# Nanobody substitutions against a hemerythrin-like protein

The target was a hemerythrin-like domain-containing protein from Rhodobacterales. Its site was a helical surface, with a largely nonpolar patch bordered by polar and charged side chains.

Target sequence: MDDLDLKTRSGLPEALRVLLQDYPREAWEADPGFSGLVQFWLERHMMFRRLTEAMQTDAEAEMDGRLDREAMAPRLARMGNMLIEQLHGHHQIEDHHYFPVLSGLDQRLTRGFEILDRDHHAMDGLLDRFARSANGVLQGQTETGPFRDELLSFSGMLERHLHDEEDLIVPVILRHGAGGLG

Starting nanobody, numbered sequentially rather than by an antibody scheme: QVQLVESGGGLVQAGDSLRLSCAASGRTSSIYAMAWFRQAPGKEREFVAAINWKDGDTYYADSVRGRFTISKDNAKNTVNLRMNSLKSEDTAIYYCAAQVGPSYIIFPGHDFSGYWGQGTQVTVSS

Backbone model:
Amino acid sequence: MDDLDLKTRSGLPEALRVLLQDYPREAWEADPGFSGLVQFWLERHMMFRRLTEAMQTDAEAEMDGRLDREAMAPRLARMGNMLIEQLHGHHQIEDHHYFPVLSGLDQRLTRGFEILDRDHHAMDGLLDRFARSANGVLQGQTETGPFRDELLSFSGMLERHLHDEEDLIVPVILRHGAGGLG
Amino acid sequence: QVQLVESGGGLVQAGDSLRLSCAASGRTSSIYAMAWFRQAPGKEREFVAAINWKDGDTYYADSVRGRFTISKDNAKNTVNLRMNSLKSEDTAIYYCAAQVGPSYIIFPGHDFSGYWGQGTQVTVSS
């Protein structure tokens, strides 16, 4: 398994994070290049994190007897389908519009965009596995504990991807501008 | 584009069985899942049953589990709903729906985004 695969990596190599030294996360909001596009992008990423956190909270509450299965079911279906639809759509826009432009702006970072593209291809399988696990709970075929474990695994890989993506794309946009992005 | 046509509806007596069929045409190679929904007069549309097109996994609403069986015929691009032990509460317009992918669906979702048929009436009299 490749150390840079989504399932195993602990972060992007330092060589792919060179712009982060010039554009550290704590300075992003104050940067003159911090535009509506970057803010919108980061807000979408936070939405994905909040959805996984909310589903985890519900699963754990059900396991602890603090939430009925009947009360959890419609919430899990709603939040899970929202995550699947919105994340897929987000990656489609990135693959077809944003990443082709951004990958051409700094040759040192081209491999970073290749890693993120591989992540997006892997995400289809992860979303399928997540959905099947959720369906198992809702159909009474599996317990909530195994689903919670699957959700935690998915959430960890999603966080790895989102974090690395932010570290790569925000500094590129702050440095080179959002002008070529529609 | 996917077109869906339901058939098999009608008037039956409580306790009877009925088989609905839904034929998909057009760009059917991308179908991920097919489902049946129903809408009784004055009520919201509700999920009935679904089947994953790749692996054949089935999903049912609690109100029909054990009485209804969904099945598919990939060669004919059809999905069937066998409804046994029908009750007056099963009276509704039954809609076939298809999700085209790569989207994956968690059932029972009420927001099945995809293609819909025109519906077929099932009426169960006592």

The nanobody's CDR3 initially set Ile106 against the target's Ala77, Gly80, Ile84, Phe130, Ala131 and Ala134, while Asp55 and Asp57 in CDR2 formed salt bridges with target Arg132. All structures and outcomes here came from computational prediction, and none was measured in an assay. Each mutant was built on and compared with the incumbent, the best design up to that point.

## D55G and F107Q

D55G with F107Q was predicted to be very harmful, and the mutant could not be placed reliably. Glycine removed a carboxylate that had paired with target Arg132. Binder Phe107 had hydrogen-bonded to target Asn135 through its backbone, which glutamine retained, so any cost there may have involved loop shape.

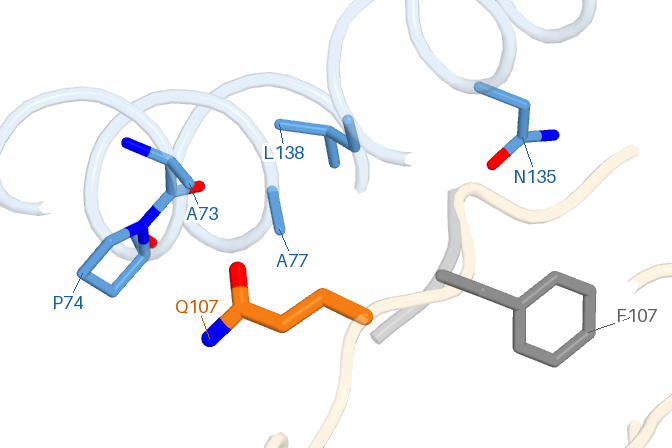
F107Q near target Ala77, Asn135 and Leu138, with the old side chain gray, the new one orange and target residues blue. In every panel, a dashed line is a polar contact in that particular model; the text follows the consensus of the predictions, so the two can differ.

## Y59F and P108Q

With Y59F and P108Q, the modelled interface deteriorated sharply, leaving no dependable pose. Binder Tyr59 had rested against target Asn135 and Gln139, and binder Pro108 against target Leu138. Losing either the hydroxyl or proline's nonpolar, constraining ring could have been responsible.

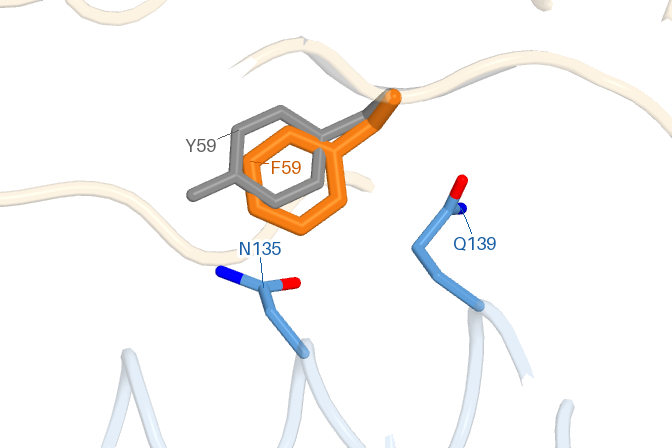
Y59F laid onto the earlier pose, beside target Asn135 and Gln139.

## P108H and G109M

The P108H and G109M mutant underperformed in silico, and its placement was uncertain. Binder Pro108 had met target Leu138, while Gly109 had only grazed target Asn81. Bulkier residues at these neighboring positions may have distorted CDR3.

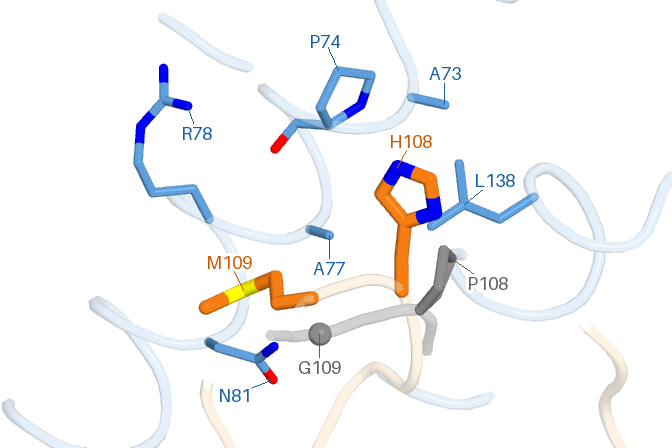
P108H and G109M laid onto the earlier pose, near target Ala77, Asn81 and Leu138.

## Y59N and I106V

Predicted affinity decreased steeply with Y59N and I106V, and no trustworthy complex emerged. Both shortened a contacting side chain. Valine may have underfilled the target patch around Ala131 and Ala134, while asparagine offered less surface to target Asn135 and Gln139.

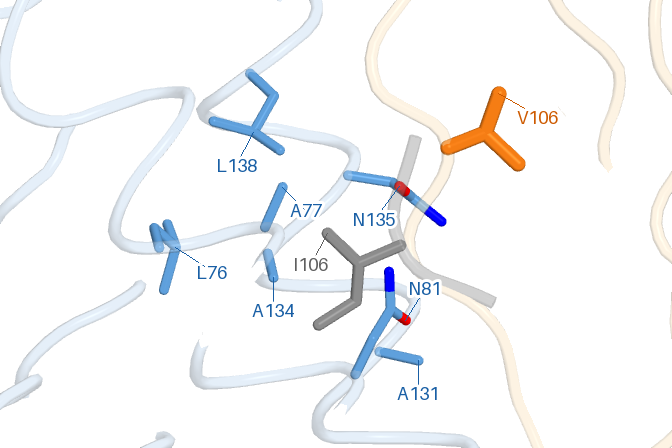
I106V near target Ala77, Ala131 and Ala134.

## N52Y and I106L

N52Y and I106L weakened the modelled interaction and left the pose unresolved. Tyrosine added bulk where binder Asn52 had brushed target Arg132. Leucine preserved the size and hydrophobicity of binder Ile106 but moved its branch point. Their effects could not be separated.

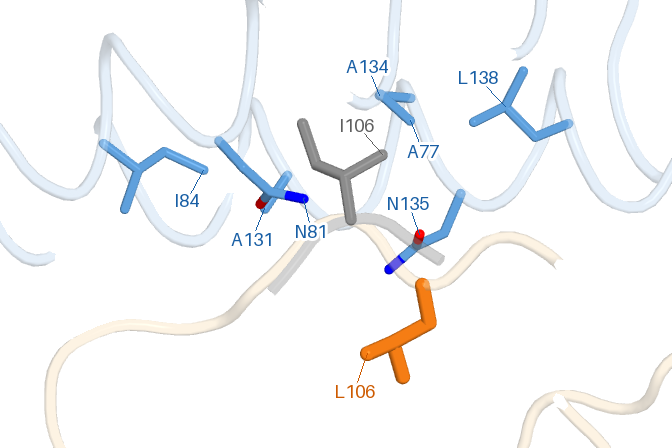
I106L near target Ala77, Ile84 and Ala134.

## Y59T and P102S

Y59T with P102S underperformed badly in silico, without settling into a credible pose. Small polar residues replaced the binder rings that had lain against target Asn135 and Gln139 (Tyr59) and His88 (Pro102), plausibly sacrificing packing at both ends of the site.

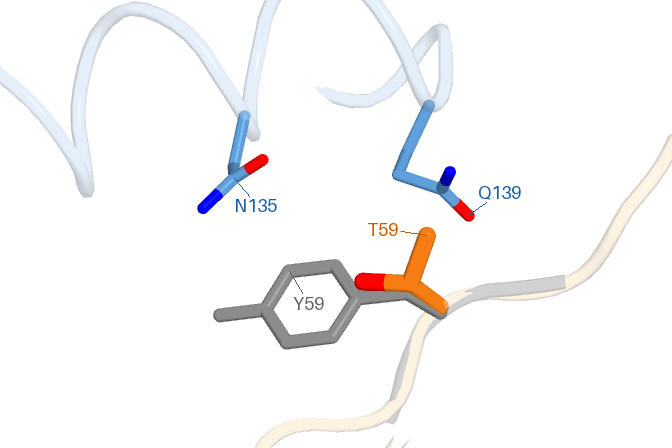
Y59T laid onto the earlier pose, beside target Asn135 and Gln139.

## Y32M and I106L

Combining Y32M with I106L was predicted to be strongly harmful. Binder Tyr32 had made only glancing contact with target Asp128, though its ring might have supported the nanobody's loops. With no reliable structure, and leucine again accompanied by another substitution, the cause remained open.

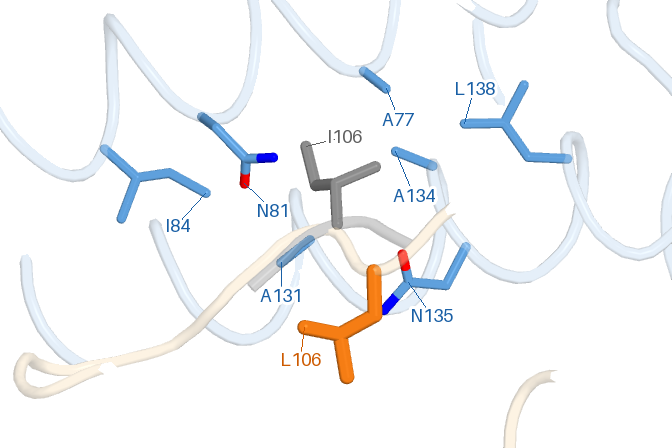
I106L beside target Asn81, Ala131 and Leu138.

## N52W, D55Q and P108I

The modelled interaction became much weaker with N52W, D55Q and P108I, and docking was uncertain. Glutamine removed a negative charge facing target Arg132, and tryptophan may have crowded the same area. Isoleucine kept a nonpolar group for target Leu138 but lacked proline's backbone constraint.

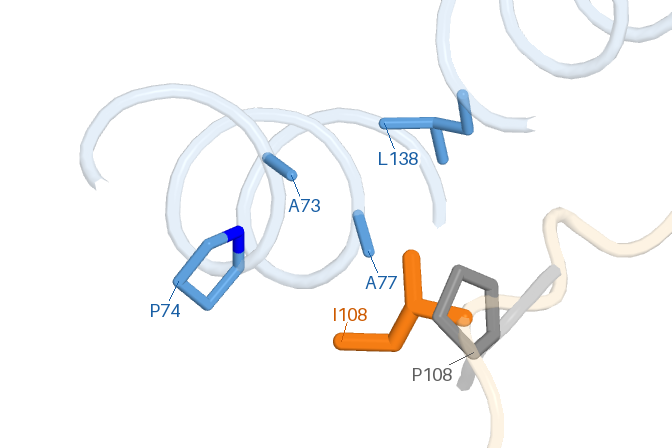
P108I near target Pro74, Ala77 and Leu138.

## N52I, Y59D and Y104H

N52I, Y59D and Y104H caused a large decrease in predicted affinity, with no convincing pose. The binder lost a polar group near target Arg132, exchanged the ring against target Asn135 and Gln139 for a charge, and shrank the ring against target Asp128. Any of these could have contributed.

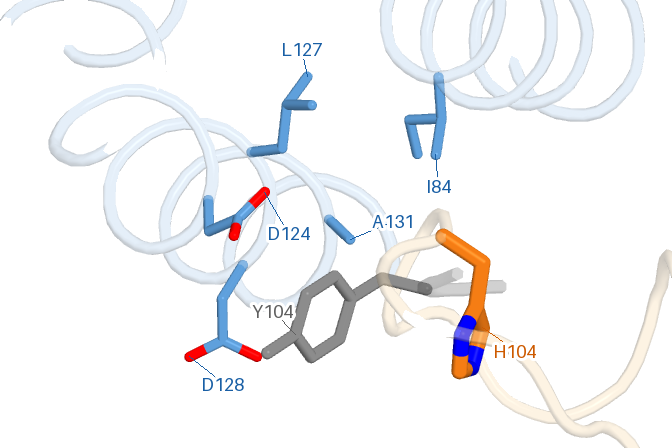
Y104H laid onto the earlier pose, near target Ile84, Asp124 and Asp128.

## Y59L and I105L

Y59L with I105L was predicted to be harmless but no better, so the incumbent stayed. Binder Leu59 kept the contacts with target Asn135 and Gln139 and added Gln141, suggesting that a ring was not essential there.

The pose shifted. Binder Ile105 had made a backbone hydrogen bond to target Asn135, whereas Leu105 made one to Asn81 and entered the patch that binder Ile106 had originally occupied. Binder Tyr60 lost its bond to target Gln139, and Tyr104 left target Asp128, so gains and losses apparently balanced.

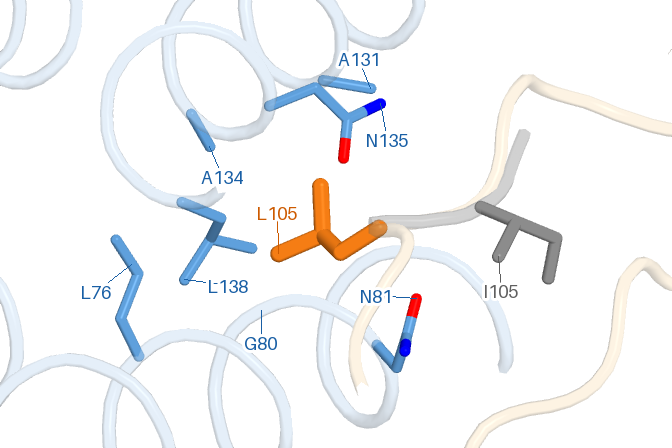
I105L near target Asn81, Ala134 and Leu138.

## D57N and Y104N

The modelled interface deteriorated severely with D57N and Y104N, and the binder's position became unclear. Asn57 resembled aspartate in shape but could not form its salt bridge with target Arg132. Asn104 lacked the ring that had covered target Asp128.

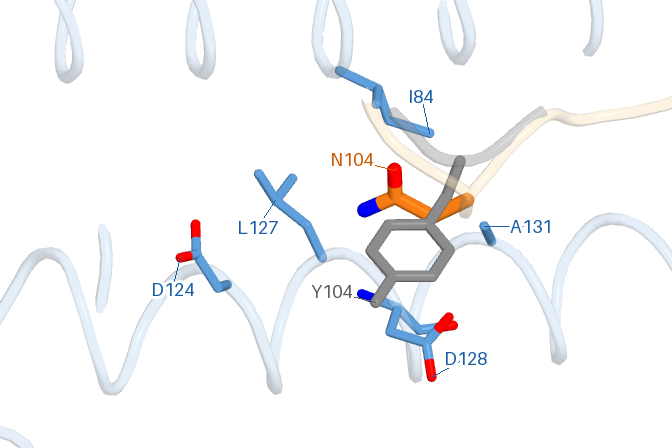
Y104N near target Ile84, Asp124 and Asp128.

## Q99H and P102H

The Q99H and P102H mutant outperformed the incumbent in silico by a wide margin and replaced it. Binder Pro102 had simply leaned on target His88. His102 kept that contact while also touching and hydrogen-bonding to target Glu85, a carboxylate to which proline could donate nothing. Binder His99 lightly touched Glu85, where Gln99 had had no consistent partner. The new bond was a plausible explanation, although neither substitution was tested alone.

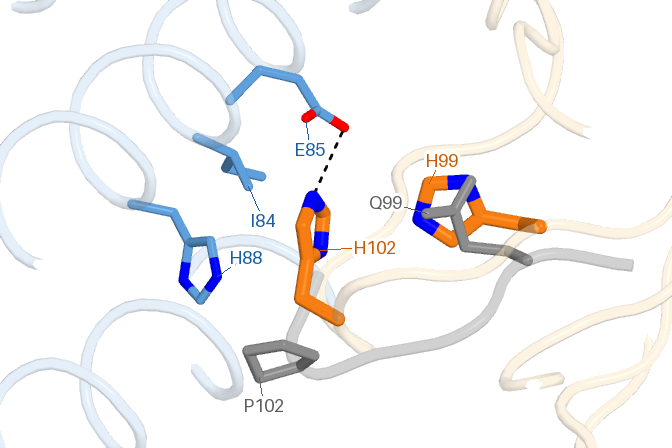
P102H and Q99H, with target Ile84, Glu85 and His88.

## S30I, H102I and F107Y

S30I, H102I and F107Y greatly decreased predicted affinity. Binder Ile102 lay against target Ile84, Glu85 and His88 but lost the hydrogen bond to Glu85, consistent with that bond mattering. Binder Tyr107 contacted target Ala73, Pro74, Ala77 and Leu138 in place of the backbone bond to Asn135, and position 30 stayed off the interface.

The pose also moved. Binder Tyr32 and Ser103 gained hydrogen bonds to target Asp128, but Tyr104 lost its incumbent contacts with target Ile84 and Asp124, and Tyr60 its bond to target Gln139.

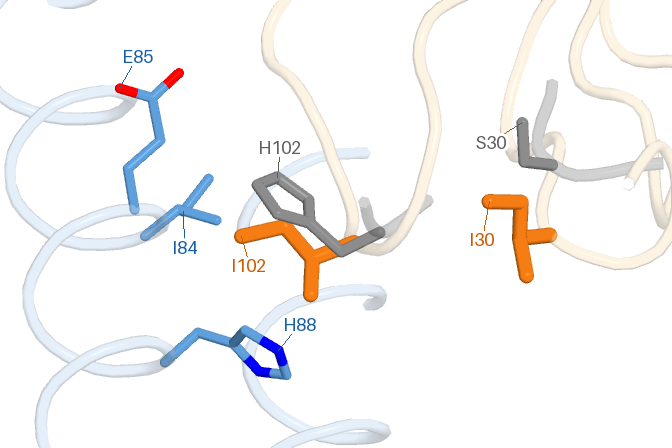
H102I and S30I, with target Ile84, Glu85 and His88.

## S29F and A33V

With S29F and A33V, the modelled interaction got stronger, and this mutant became the incumbent. Neither CDR1 position contacted the target consistently before or after, and binder His102 even lost some packing against target Glu85. The contacts did not explain the gain, though the larger hydrophobic residues might have steadied the loops.

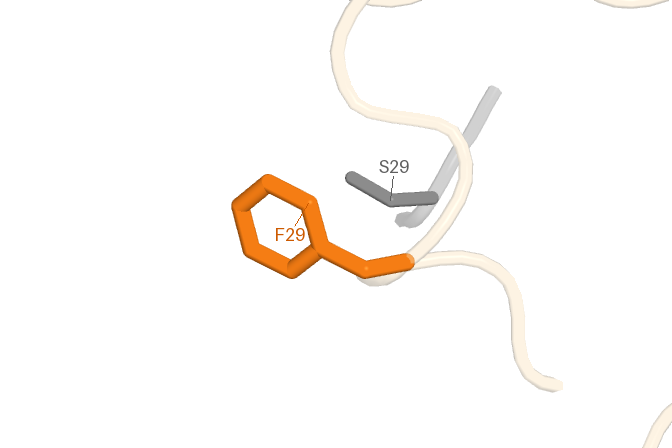
S29F, with no target residue close enough to be drawn.

## I106L, G109A and S113A

I106L, G109A and S113A were together predicted to be helpful and were carried forward. Binder Leu106 kept isoleucine's place in the nonpolar patch and its backbone bond to target Asn81, while extending to target Leu138. Binder Phe107 gained a backbone bond to target Gln139, and His110 lost contact with target Asn81.

Binder Ala109, like glycine, only skimmed target Asn81, and position 113 remained out of contact. Because I106L had also appeared in mutants that underperformed, its value may have depended on the surrounding substitutions.

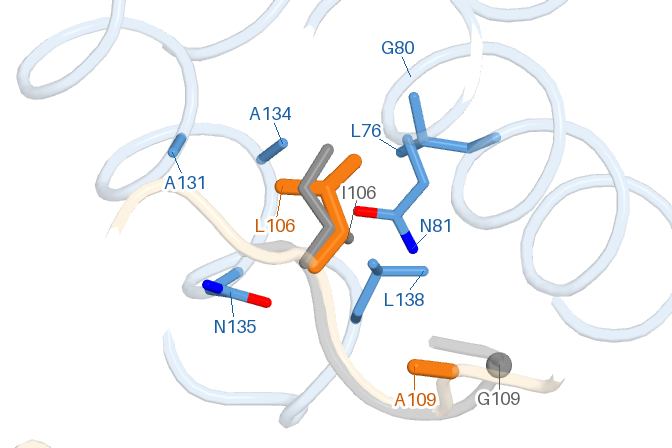
I106L and G109A near target Asn81, Ala134 and Leu138.

## D55Y and Y104F

D55Y with Y104F made the modelled interaction far weaker. Binder Tyr55 lay against target Asp128 and Arg132 without the salt bridge. Binder Tyr104 had covered target Ile84, Asp124, Leu127 and Asp128 and hydrogen-bonded to Asp124. Phe104, lacking the hydroxyl, instead touched target Asn81 and bonded through its backbone to Asn135. Packing apparently could not replace the lost polar interactions.

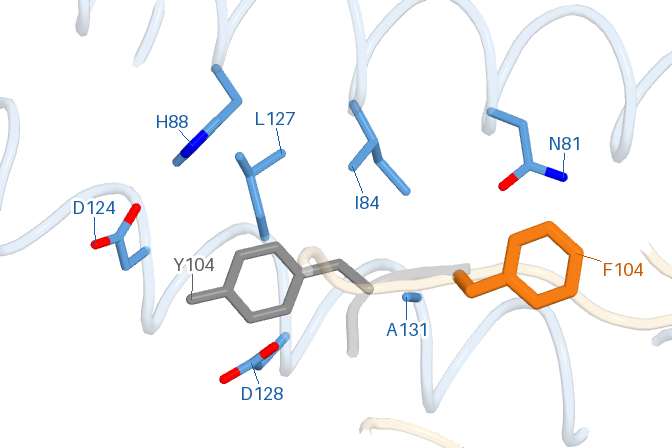
Y104F near target Asn81, Ile84, Asp124 and Asp128.

## The final design

The best design combined S29F, A33V, Q99H, P102H, I106L, G109A and S113A. It far outperformed the starting nanobody in silico and had a confidently predicted interface.

Final sequence: QVQLVESGGGLVQAGDSLRLSCAASGRTFSIYVMAWFRQAPGKEREFVAAINWKDGDTYYADSVRGRFTISKDNAKNTVNLRMNSLKSEDTAIYYCAAHVGHSYILFPAHDFAGYWGQGTQVTVSS

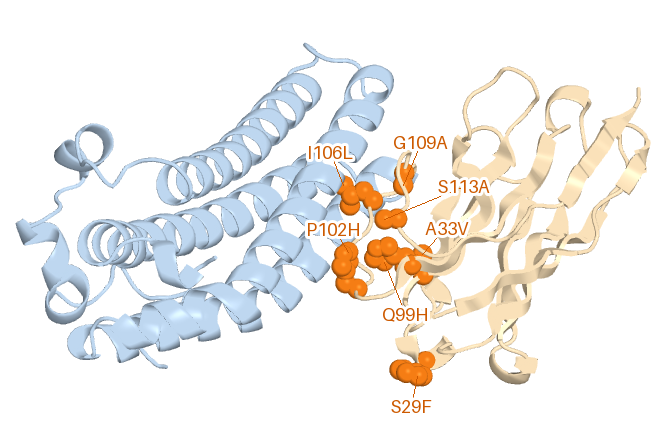
The final complex, with the target pale blue, the binder pale orange and side chains that differ from the start as orange spheres.

## What this target wanted

The predictions favored an aliphatic side chain, leucine or isoleucine, at binder position 106, filling the target patch around Ala77, Gly80, Ile84, Ala131 and Ala134. Around it they favored polar partners: Asp55 and Asp57 for target Arg132, His102 for target Glu85 and His88, and Tyr104 with its hydroxyl for target Asp124.

The backbone of binder residues 105 to 107 bonded to target Asn81, Asn135 and Gln139, so loop shape probably mattered too. Binder Tyr60 and Arg65 also held target Gln139, beside a sizeable side chain at position 59, either tyrosine or, alongside I105L, leucine.

The predictions disfavored mutants that removed either aspartate, replaced Tyr104 or Pro108, enlarged Asn52, or put a small polar residue at binder position 59. Every substitution came with others, so these preferences remained inferences about combinations.